# Reshaping a minibinder against a hemerythrin-like metal-binding protein

The target, a hemerythrin-like metal-binding protein or one domain of it: MAAFQWKDEYNLNIEEIDKQHRKLMEIGKKAYDIAVIDDGYDRYDEIMTILDELLEYTKYHFEYEENMLKQYNYEHIHNQEEEHAFYVYKIKQVASREDIDENQRKVVLEIIDFLSKWISEHIMGADKEYAVFLKKLKVA

The starting binder, 63 residues long: MTEADYEKMTLAQLYRALDRVEDFDQEDIIFKVIARKKRNREERRLAREMGISLAAYRRLANQ

Predicted starting complex, target first:
Amino acid sequence: MAAFQWKDEYNLNIEEIDKQHRKLMEIGKKAYDIAVIDDGYDRYDEIMTILDELLEYTKYHFEYEENMLKQYNYEHIHNQEEEHAFYVYKIKQVASREDIDENQRKVVLEIIDFLSKWISEHIMGADKEYAVFLKKLKVA
Amino acid sequence: MTEADYEKMTLAQLYRALDRVEDFDQEDIIFKVIARKKRNREERRLAREMGISLAAYRRLANQ
């Protein structure tokens, strides 16, 4: 299955958040699309440049979410912050794989698959949870 | 083969080319490309650990 594929179920129906989630997936998909190329050419620097872009956008997006949730006194903000810190840490550690030099394409694809799966599960879990909170607040 | 040709190879490919090369000038080119790729990877890793861009890291390293 292709990494960082957008699925309609990711929509929280919060316009700016959905826009940022789509952008995050687009950047990750760009890295994946290059990583699957099997033409014998070394694409390490190209992929890592895109993963740097992912890291920076992820930090921006997480800061936006955290500021928004703090503004509304979301009671589970610390759980959100913990998951966010973990993901940022994992993106930072991509280049630290010792086995990457010997089996670059395989290792890079494993890393991208991990990053894709984790963020999808985060959106479907923790983010869906805060979306419910924000919608109840507007109704109440 | 040119330096540009070697730049397109992965490190694994470059080490294999280094093992097979008989021409001293070609060997020197391969070794330089390997060294440059490894230095670049180390710089990226350090920049990410510091939470700054590669460009910013390289500016600090020139101090």

The target site is rich in acidic residues, including Asp42, Asp45, Asp52 and Asp101, with Tyr44 and Met48 offering nonpolar surface. The binder's third helix faces it with Lys37, Lys38, Arg41, Arg44, Arg45 and Arg48, while binder Lys8, Thr10, Leu11 and Gln13 add further contacts.

Every structure and outcome here is computed, not measured. Each round applies its swaps to the running best binder, initially the starting design.

## Round 1

Would dropping Asn40→Arg/Arg48→Trp from the panel mean missing a better binder?

Prediction: No, it binds about the same, so the starting design stays. Binder Arg48 forms a salt bridge with target Asp52, hydrogen-bonds to the target's Met48 backbone and rests against its Lys92. The variant has no reliable placement, but the tie hints that this salt bridge is dispensable.

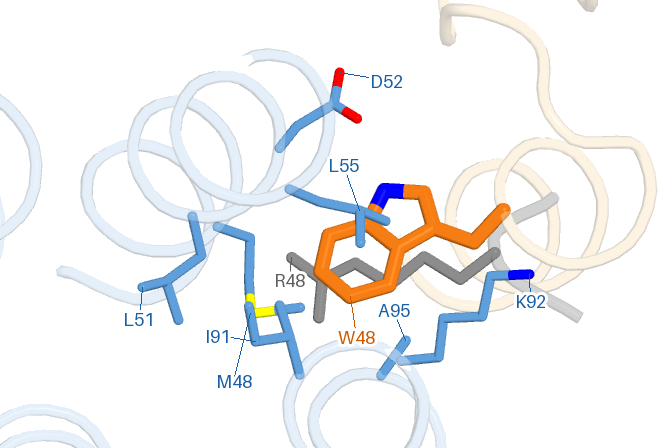
Arg48→Trp near target Met48, Asp52 and Lys92, with the old side chain gray, the new one orange and target residues blue. The close-ups each come from a single predicted structure, whose polar contacts are dashed; some don't hold up in repeat predictions, and the text doesn't count them.

## Round 2

Does Asn40→Ala/Arg41→Ile weaken or strengthen association with the target?

Prediction: It weakens it. Binder Asn40 only grazes target Asp45, whereas Arg41 pairs with target Asp42 and Asp101, touches Tyr44 and hydrogen-bonds to Gln104. Isoleucine cannot supply those polar links, a plausible reason for the decline.

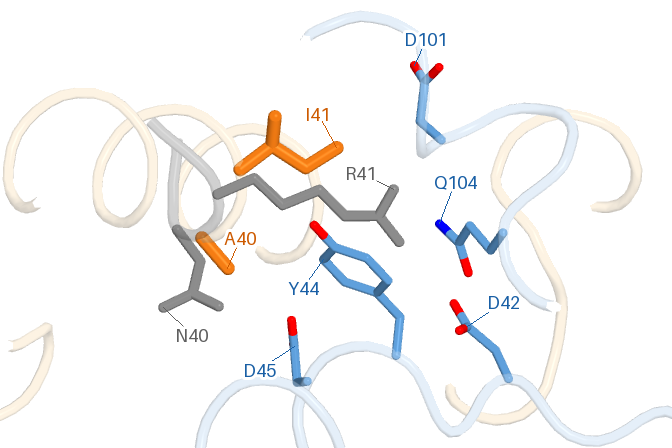
Asn40→Ala/Arg41→Ile near target Asp42, Tyr44, Asp45 and Asp101.

## Round 3

In which direction does Tyr15→Glu/Asn40→Ala shift affinity?

Prediction: Neither; affinity is likely unchanged, and the swaps are not kept. Binder Tyr15 has no consistent target contact and Asn40 hardly any. Since Ala40 is tolerated here, Ile41 is the likelier cause of the loss in round 2.

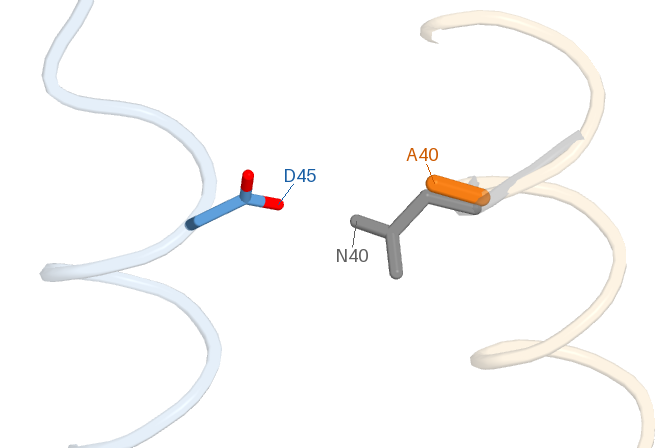
Asn40→Ala beside target Asp45.

## Round 4

In the model, does Asn40→Tyr/Glu49→Asn tighten or loosen the complex?

Prediction: It loosens it. Both swaps lie in the binder's third helix, where Asn40 brushes target Asp45 and Glu49 has no regular partner. These sparse contacts do not explain the loss.

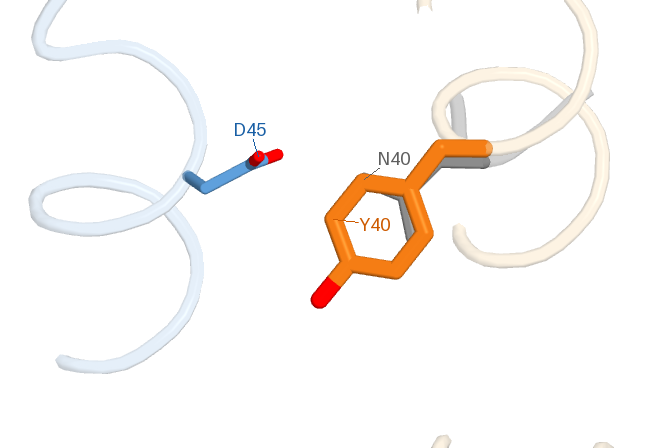
Asn40→Tyr beside target Asp45.

## Round 5

Would Asn40→Lys/Arg41→Ile count as affinity maturation?

Prediction: No, it erodes affinity. The binder again gives up Arg41's salt bridges to target Asp42 and Asp101. A lysine next door restores the net charge, so charge alone seems insufficient.

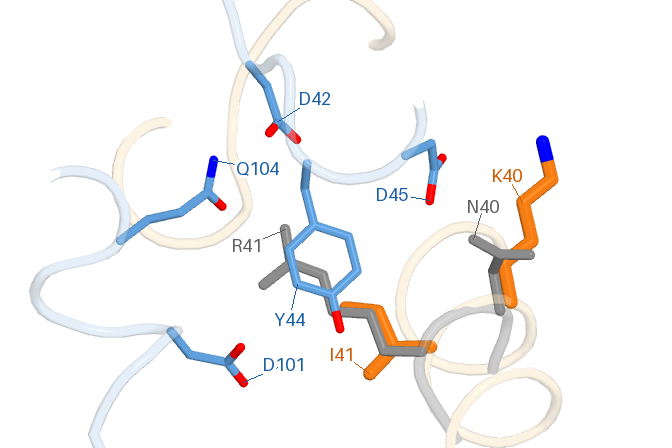
Asn40→Lys/Arg41→Ile overlaid on the earlier pose, near target Asp42, Asp45 and Asp101.

## Round 6

If built, would Arg41→His/Arg48→Ile beat the running best at binding?

Prediction: Most likely, yes, by a wide margin, and it becomes the running best. Binder His41 keeps contact with target Tyr44 and hydrogen-bonds to Asp101, giving up arginine's salt bridges. Binder Ile48 loses the polar links to target Asp52 and Met48 but sits against Lys92 and Ala95, whose hydrocarbon portions may suit a nonpolar partner.

Elsewhere, binder Thr10, Arg44 and Arg45 gain contact with target Gln104, Tyr44 and Glu98, respectively, while Arg44 loses a hydrogen bond to target Thr49. Neither swap can be credited alone.

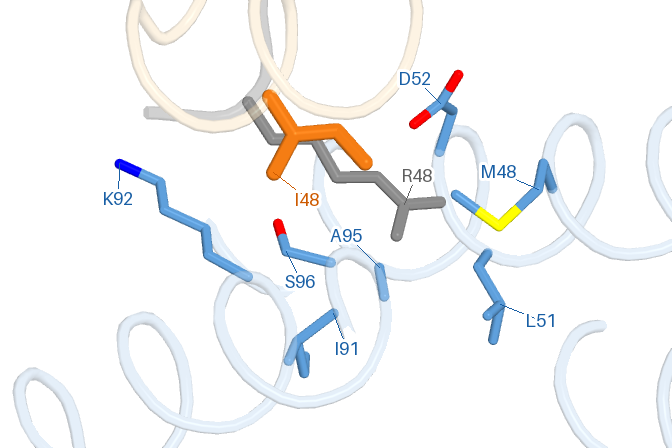
Arg48→Ile near target Asp52, Lys92 and Ala95.

## Round 7

Would skipping Gln13→Leu/Arg45→Asn mean overlooking a better binder?

Prediction: No, binding declines sharply. Binder Gln13, in the second helix, hydrogen-bonds to the backbone of target Gly40. Binder Arg45 lies along target Ser96 and Glu98 and pairs with Asp101. Leucine's side chain cannot hydrogen-bond and asparagine is short and neutral, so either swap could be costly.

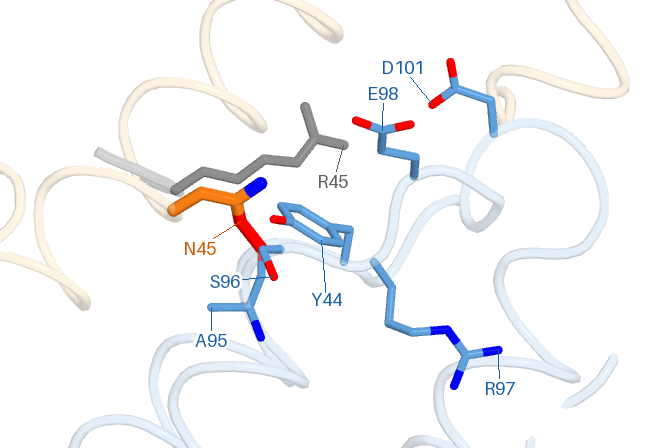
Arg45→Asn near target Ser96, Glu98 and Asp101.

## Round 8

Does Leu11→Asp/Ile48→Leu weaken or strengthen the association?

Prediction: It weakens it greatly. Leu11, in the binder's second helix, touches target Asp101, so aspartate there probably brings like charges together. Leucine at binder position 48 stays nonpolar, but its different branching may also alter the fit against target Lys92 and Ala95.

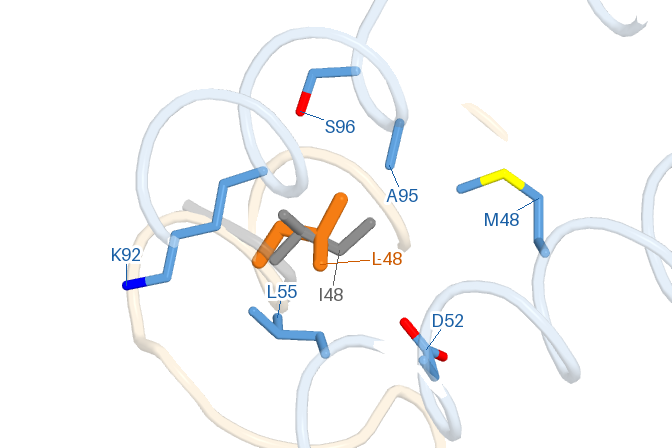
Ile48→Leu overlaid on the earlier pose, near target Lys92 and Ala95.

## Round 9

Which way does His41→Ile/Ile48→Arg move affinity?

Prediction: Downward, and steeply. The variant amounts to the starting design with isoleucine at 41. It lacks both the histidine that hydrogen-bonds to target Asp101 and the nonpolar residue facing target Lys92 and Ala95, and both absences may matter.

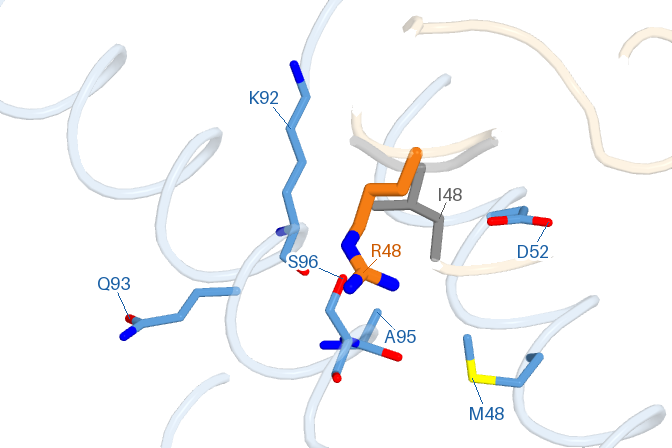
Ile48→Arg overlaid on the earlier pose, near target Asp52, Lys92 and Ala95.

## Round 10

Does Leu11→Lys/Arg45→Leu tighten or loosen the modelled complex?

Prediction: It loosens it considerably. Both original binder residues contact target Asp101, Arg45 through a salt bridge that leucine cannot make. Lysine at 11 offers a replacement charge but apparently does not compensate, and may carry its own cost.

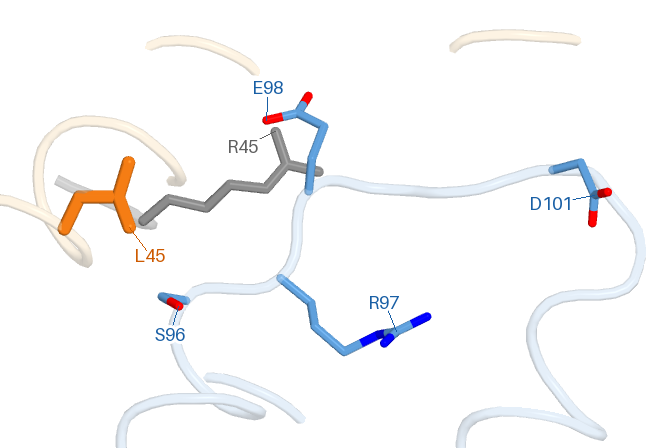
Arg45→Leu near target Ser96, Glu98 and Asp101.

## Round 11

Is Lys37→Asn/Arg44→Tyr an affinity-maturing change?

Prediction: No, it erodes affinity severely. Binder Lys37 forms a salt bridge with target Asp42, as binder Arg44 does with target Asp45 and Asp52. Two neutral replacements probably leave this acidic stretch short of partners.

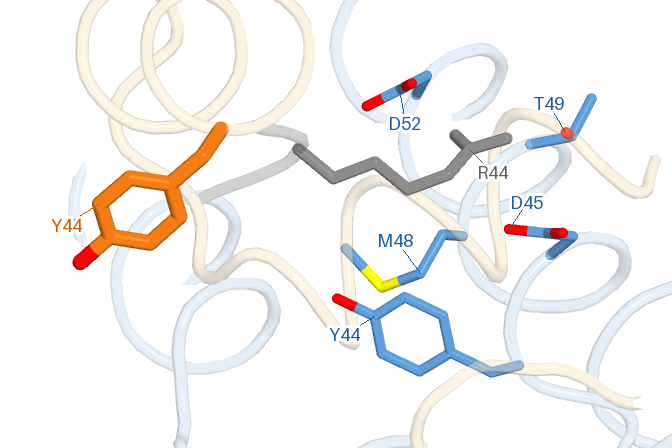
Arg44→Tyr overlaid on the earlier pose, near target Tyr44, Asp45 and Asp52.

## Round 12

Would a binder carrying Asn40→Glu/Ile48→Thr outdo the running best?

Prediction: Probably not; it would fall far short. In the running best, Asn40 hydrogen-bonds to target Asp45, which glutamate could repel. Threonine, smaller and more polar than isoleucine, may also cover target Lys92 and Ala95 less well.

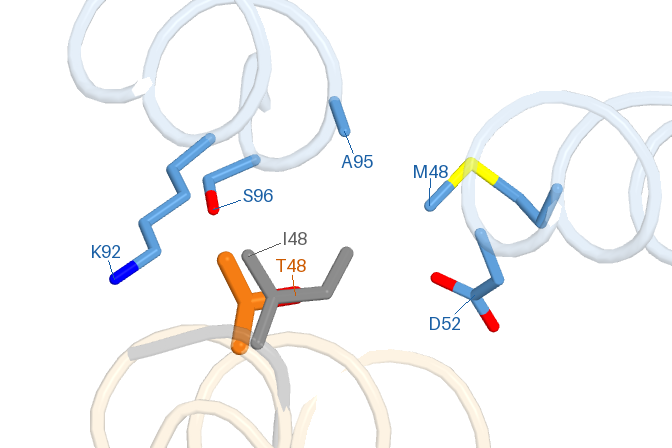
Ile48→Thr overlaid on the earlier pose, near target Lys92 and Ala95.

## Round 13

Would leaving out His41→Ile/Glu49→Ala sacrifice a better binder?

Prediction: No, binding falls substantially. Binder Glu49 only skims target Ser96, so suspicion rests mainly on position 41. Isoleucine has neither histidine's flat ring to set against target Tyr44 nor its nitrogen to bond with Asp101.

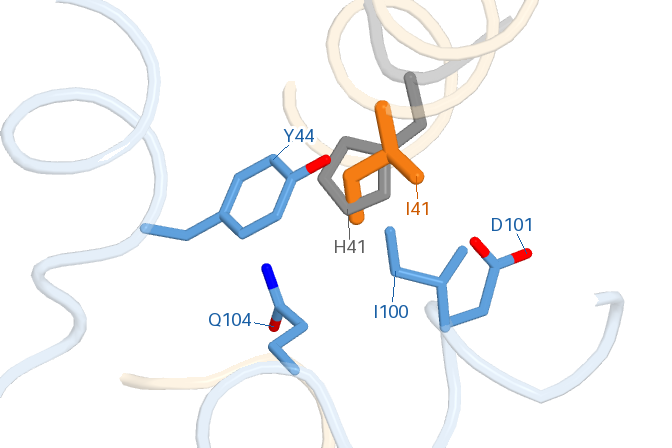
His41→Ile near target Tyr44, Asp101 and Gln104.

## Round 14

Is the association weaker or stronger with Leu11→Glu/Glu49→Asp?

Prediction: Much weaker. The swap at binder position 49 preserves the charge of a marginal contact. The other again puts an acid where Leu11 meets target Asp101, consistent with the repulsion suspected in round 8.

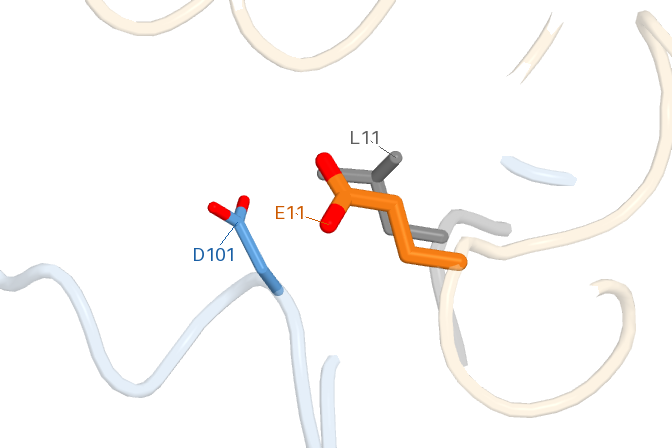
Leu11→Glu beside target Asp101.

## Round 15

In which direction does His41→Val/Arg45→Tyr take affinity?

Prediction: Downward; a large drop is likely. Binder His41 and Arg45 hold target Asp101 through a hydrogen bond and a salt bridge. Valine cannot make the first, nor tyrosine the second, which may explain the result.

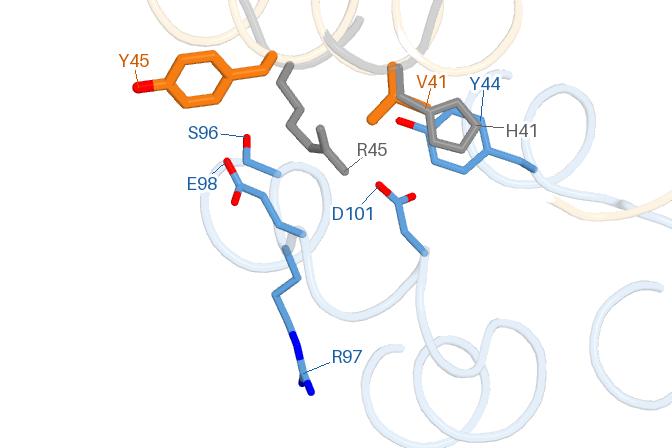
His41→Val/Arg45→Tyr overlaid on the earlier pose, near target Tyr44, Glu98 and Asp101.

## Round 16

In the model, does Ile48→Met/Ser53→Pro tighten or loosen the complex?

Prediction: It tightens it, and this variant becomes the running best. Binder Met48 retains contact with target Lys92 and Ala95 and also reaches the target's Met48, Leu51, Asp52 and Ser96. Its longer, flexible side chain appears to fill this space more fully than isoleucine does.

Position 53, in a binder loop, has no lasting target contact before or after, though proline may stiffen that loop. Nearby binder Gly51 gains a backbone hydrogen bond with target Lys59, and binder His41 now also presses against target Asp101. Either swap, or both, could be responsible.

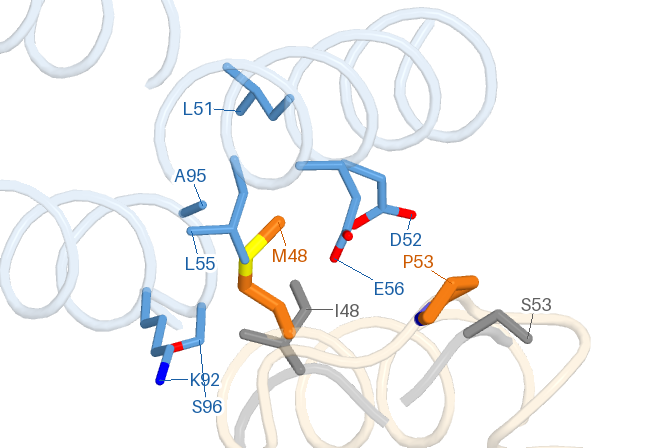
Ile48→Met/Ser53→Pro with target Leu51, Asp52, Lys92, Ala95 and Ser96.

## Round 17

Would Asn40→Tyr/Arg44→Ala mature affinity?

Prediction: No, affinity suffers heavily. Alanine removes binder Arg44's salt bridges to target Asp45 and Asp52, along with the long chain lying against target Tyr44 and Met48. Replacing binder Asn40 may cost its hydrogen bond to Asp45 too.

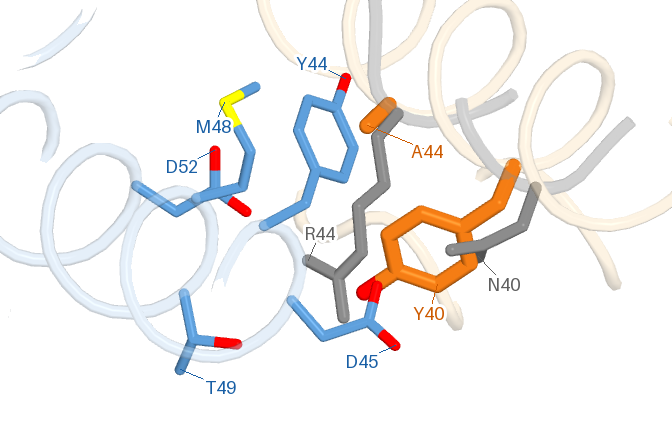
Asn40→Tyr/Arg44→Ala overlaid on the earlier pose, near target Tyr44, Asp45 and Asp52.

## Round 18

If made, would Arg44→Tyr/Met48→Val bind better than the running best?

Prediction: Probably not; it would trail far behind. Tyrosine offers bulk but no positive charge for target Asp45 and Asp52. Valine is probably too short to match methionine's reach from target Leu51 to Ser96.

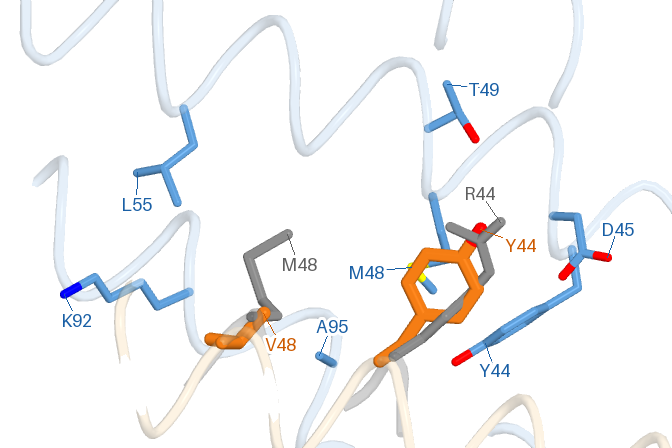
Arg44→Tyr/Met48→Val near target Asp45, Met48, Lys92 and Ala95.

## Round 19

Would setting aside His41→Lys/Arg44→Tyr mean passing over a better binder?

Prediction: No, binding declines sharply. Lysine could in principle pair with target Asp101, but lacks the ring that meets target Tyr44. Binder Arg44's salt bridges also go. Every variant replacing that arginine fares much worse, though always alongside a second swap.

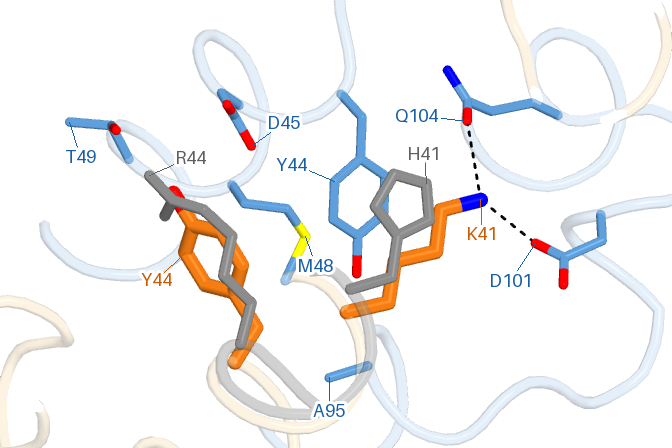
His41→Lys/Arg44→Tyr overlaid on the earlier pose, near target Tyr44, Asp45 and Asp101.

## Which design comes out best?

The round 16 design, carrying Arg41→His/Arg48→Met/Ser53→Pro, has a confidently modelled interface and is predicted to bind far better than the start.

Its sequence: MTEADYEKMTLAQLYRALDRVEDFDQEDIIFKVIARKKRNHEERRLAMEMGIPLAAYRRLANQ

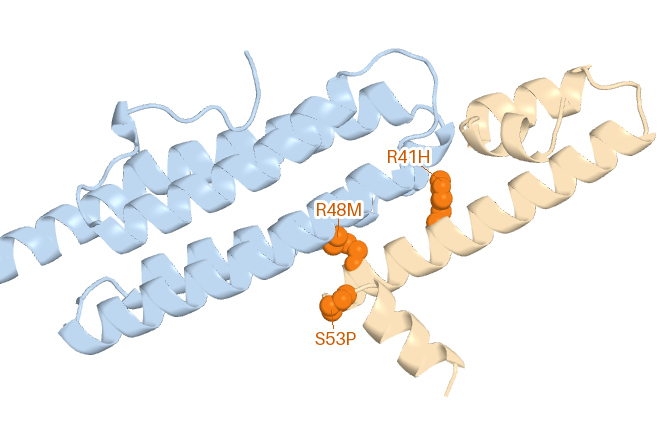
The final complex, with the target pale blue, the binder pale orange and side chains that differ from the start as orange spheres.

## What does this target want from a binder?

The predictions favor a third helix that combines well-placed positive charges with close packing. Binder Lys37 meets target Asp42, Arg44 meets Asp45 and Asp52, and Arg45 meets Asp101. At binder position 41, they favor histidine, which touches target Tyr44 while hydrogen-bonding to Asp101. At 48, they favor methionine's long, nonpolar chain, spanning target Met48, Leu51, Lys92 and Ala95, with proline at binder position 53 accompanying it. Binder Lys8, Thr10, Leu11, Gln13 and Asn40 provide supporting contacts.

The predictions disfavor acids at binder position 11, isoleucine or valine at 41, neutral replacements for Arg44 or Arg45, and short side chains at 48. These preferences are inferences, since all swaps come in pairs and none of the discarded variants can be placed reliably on the target.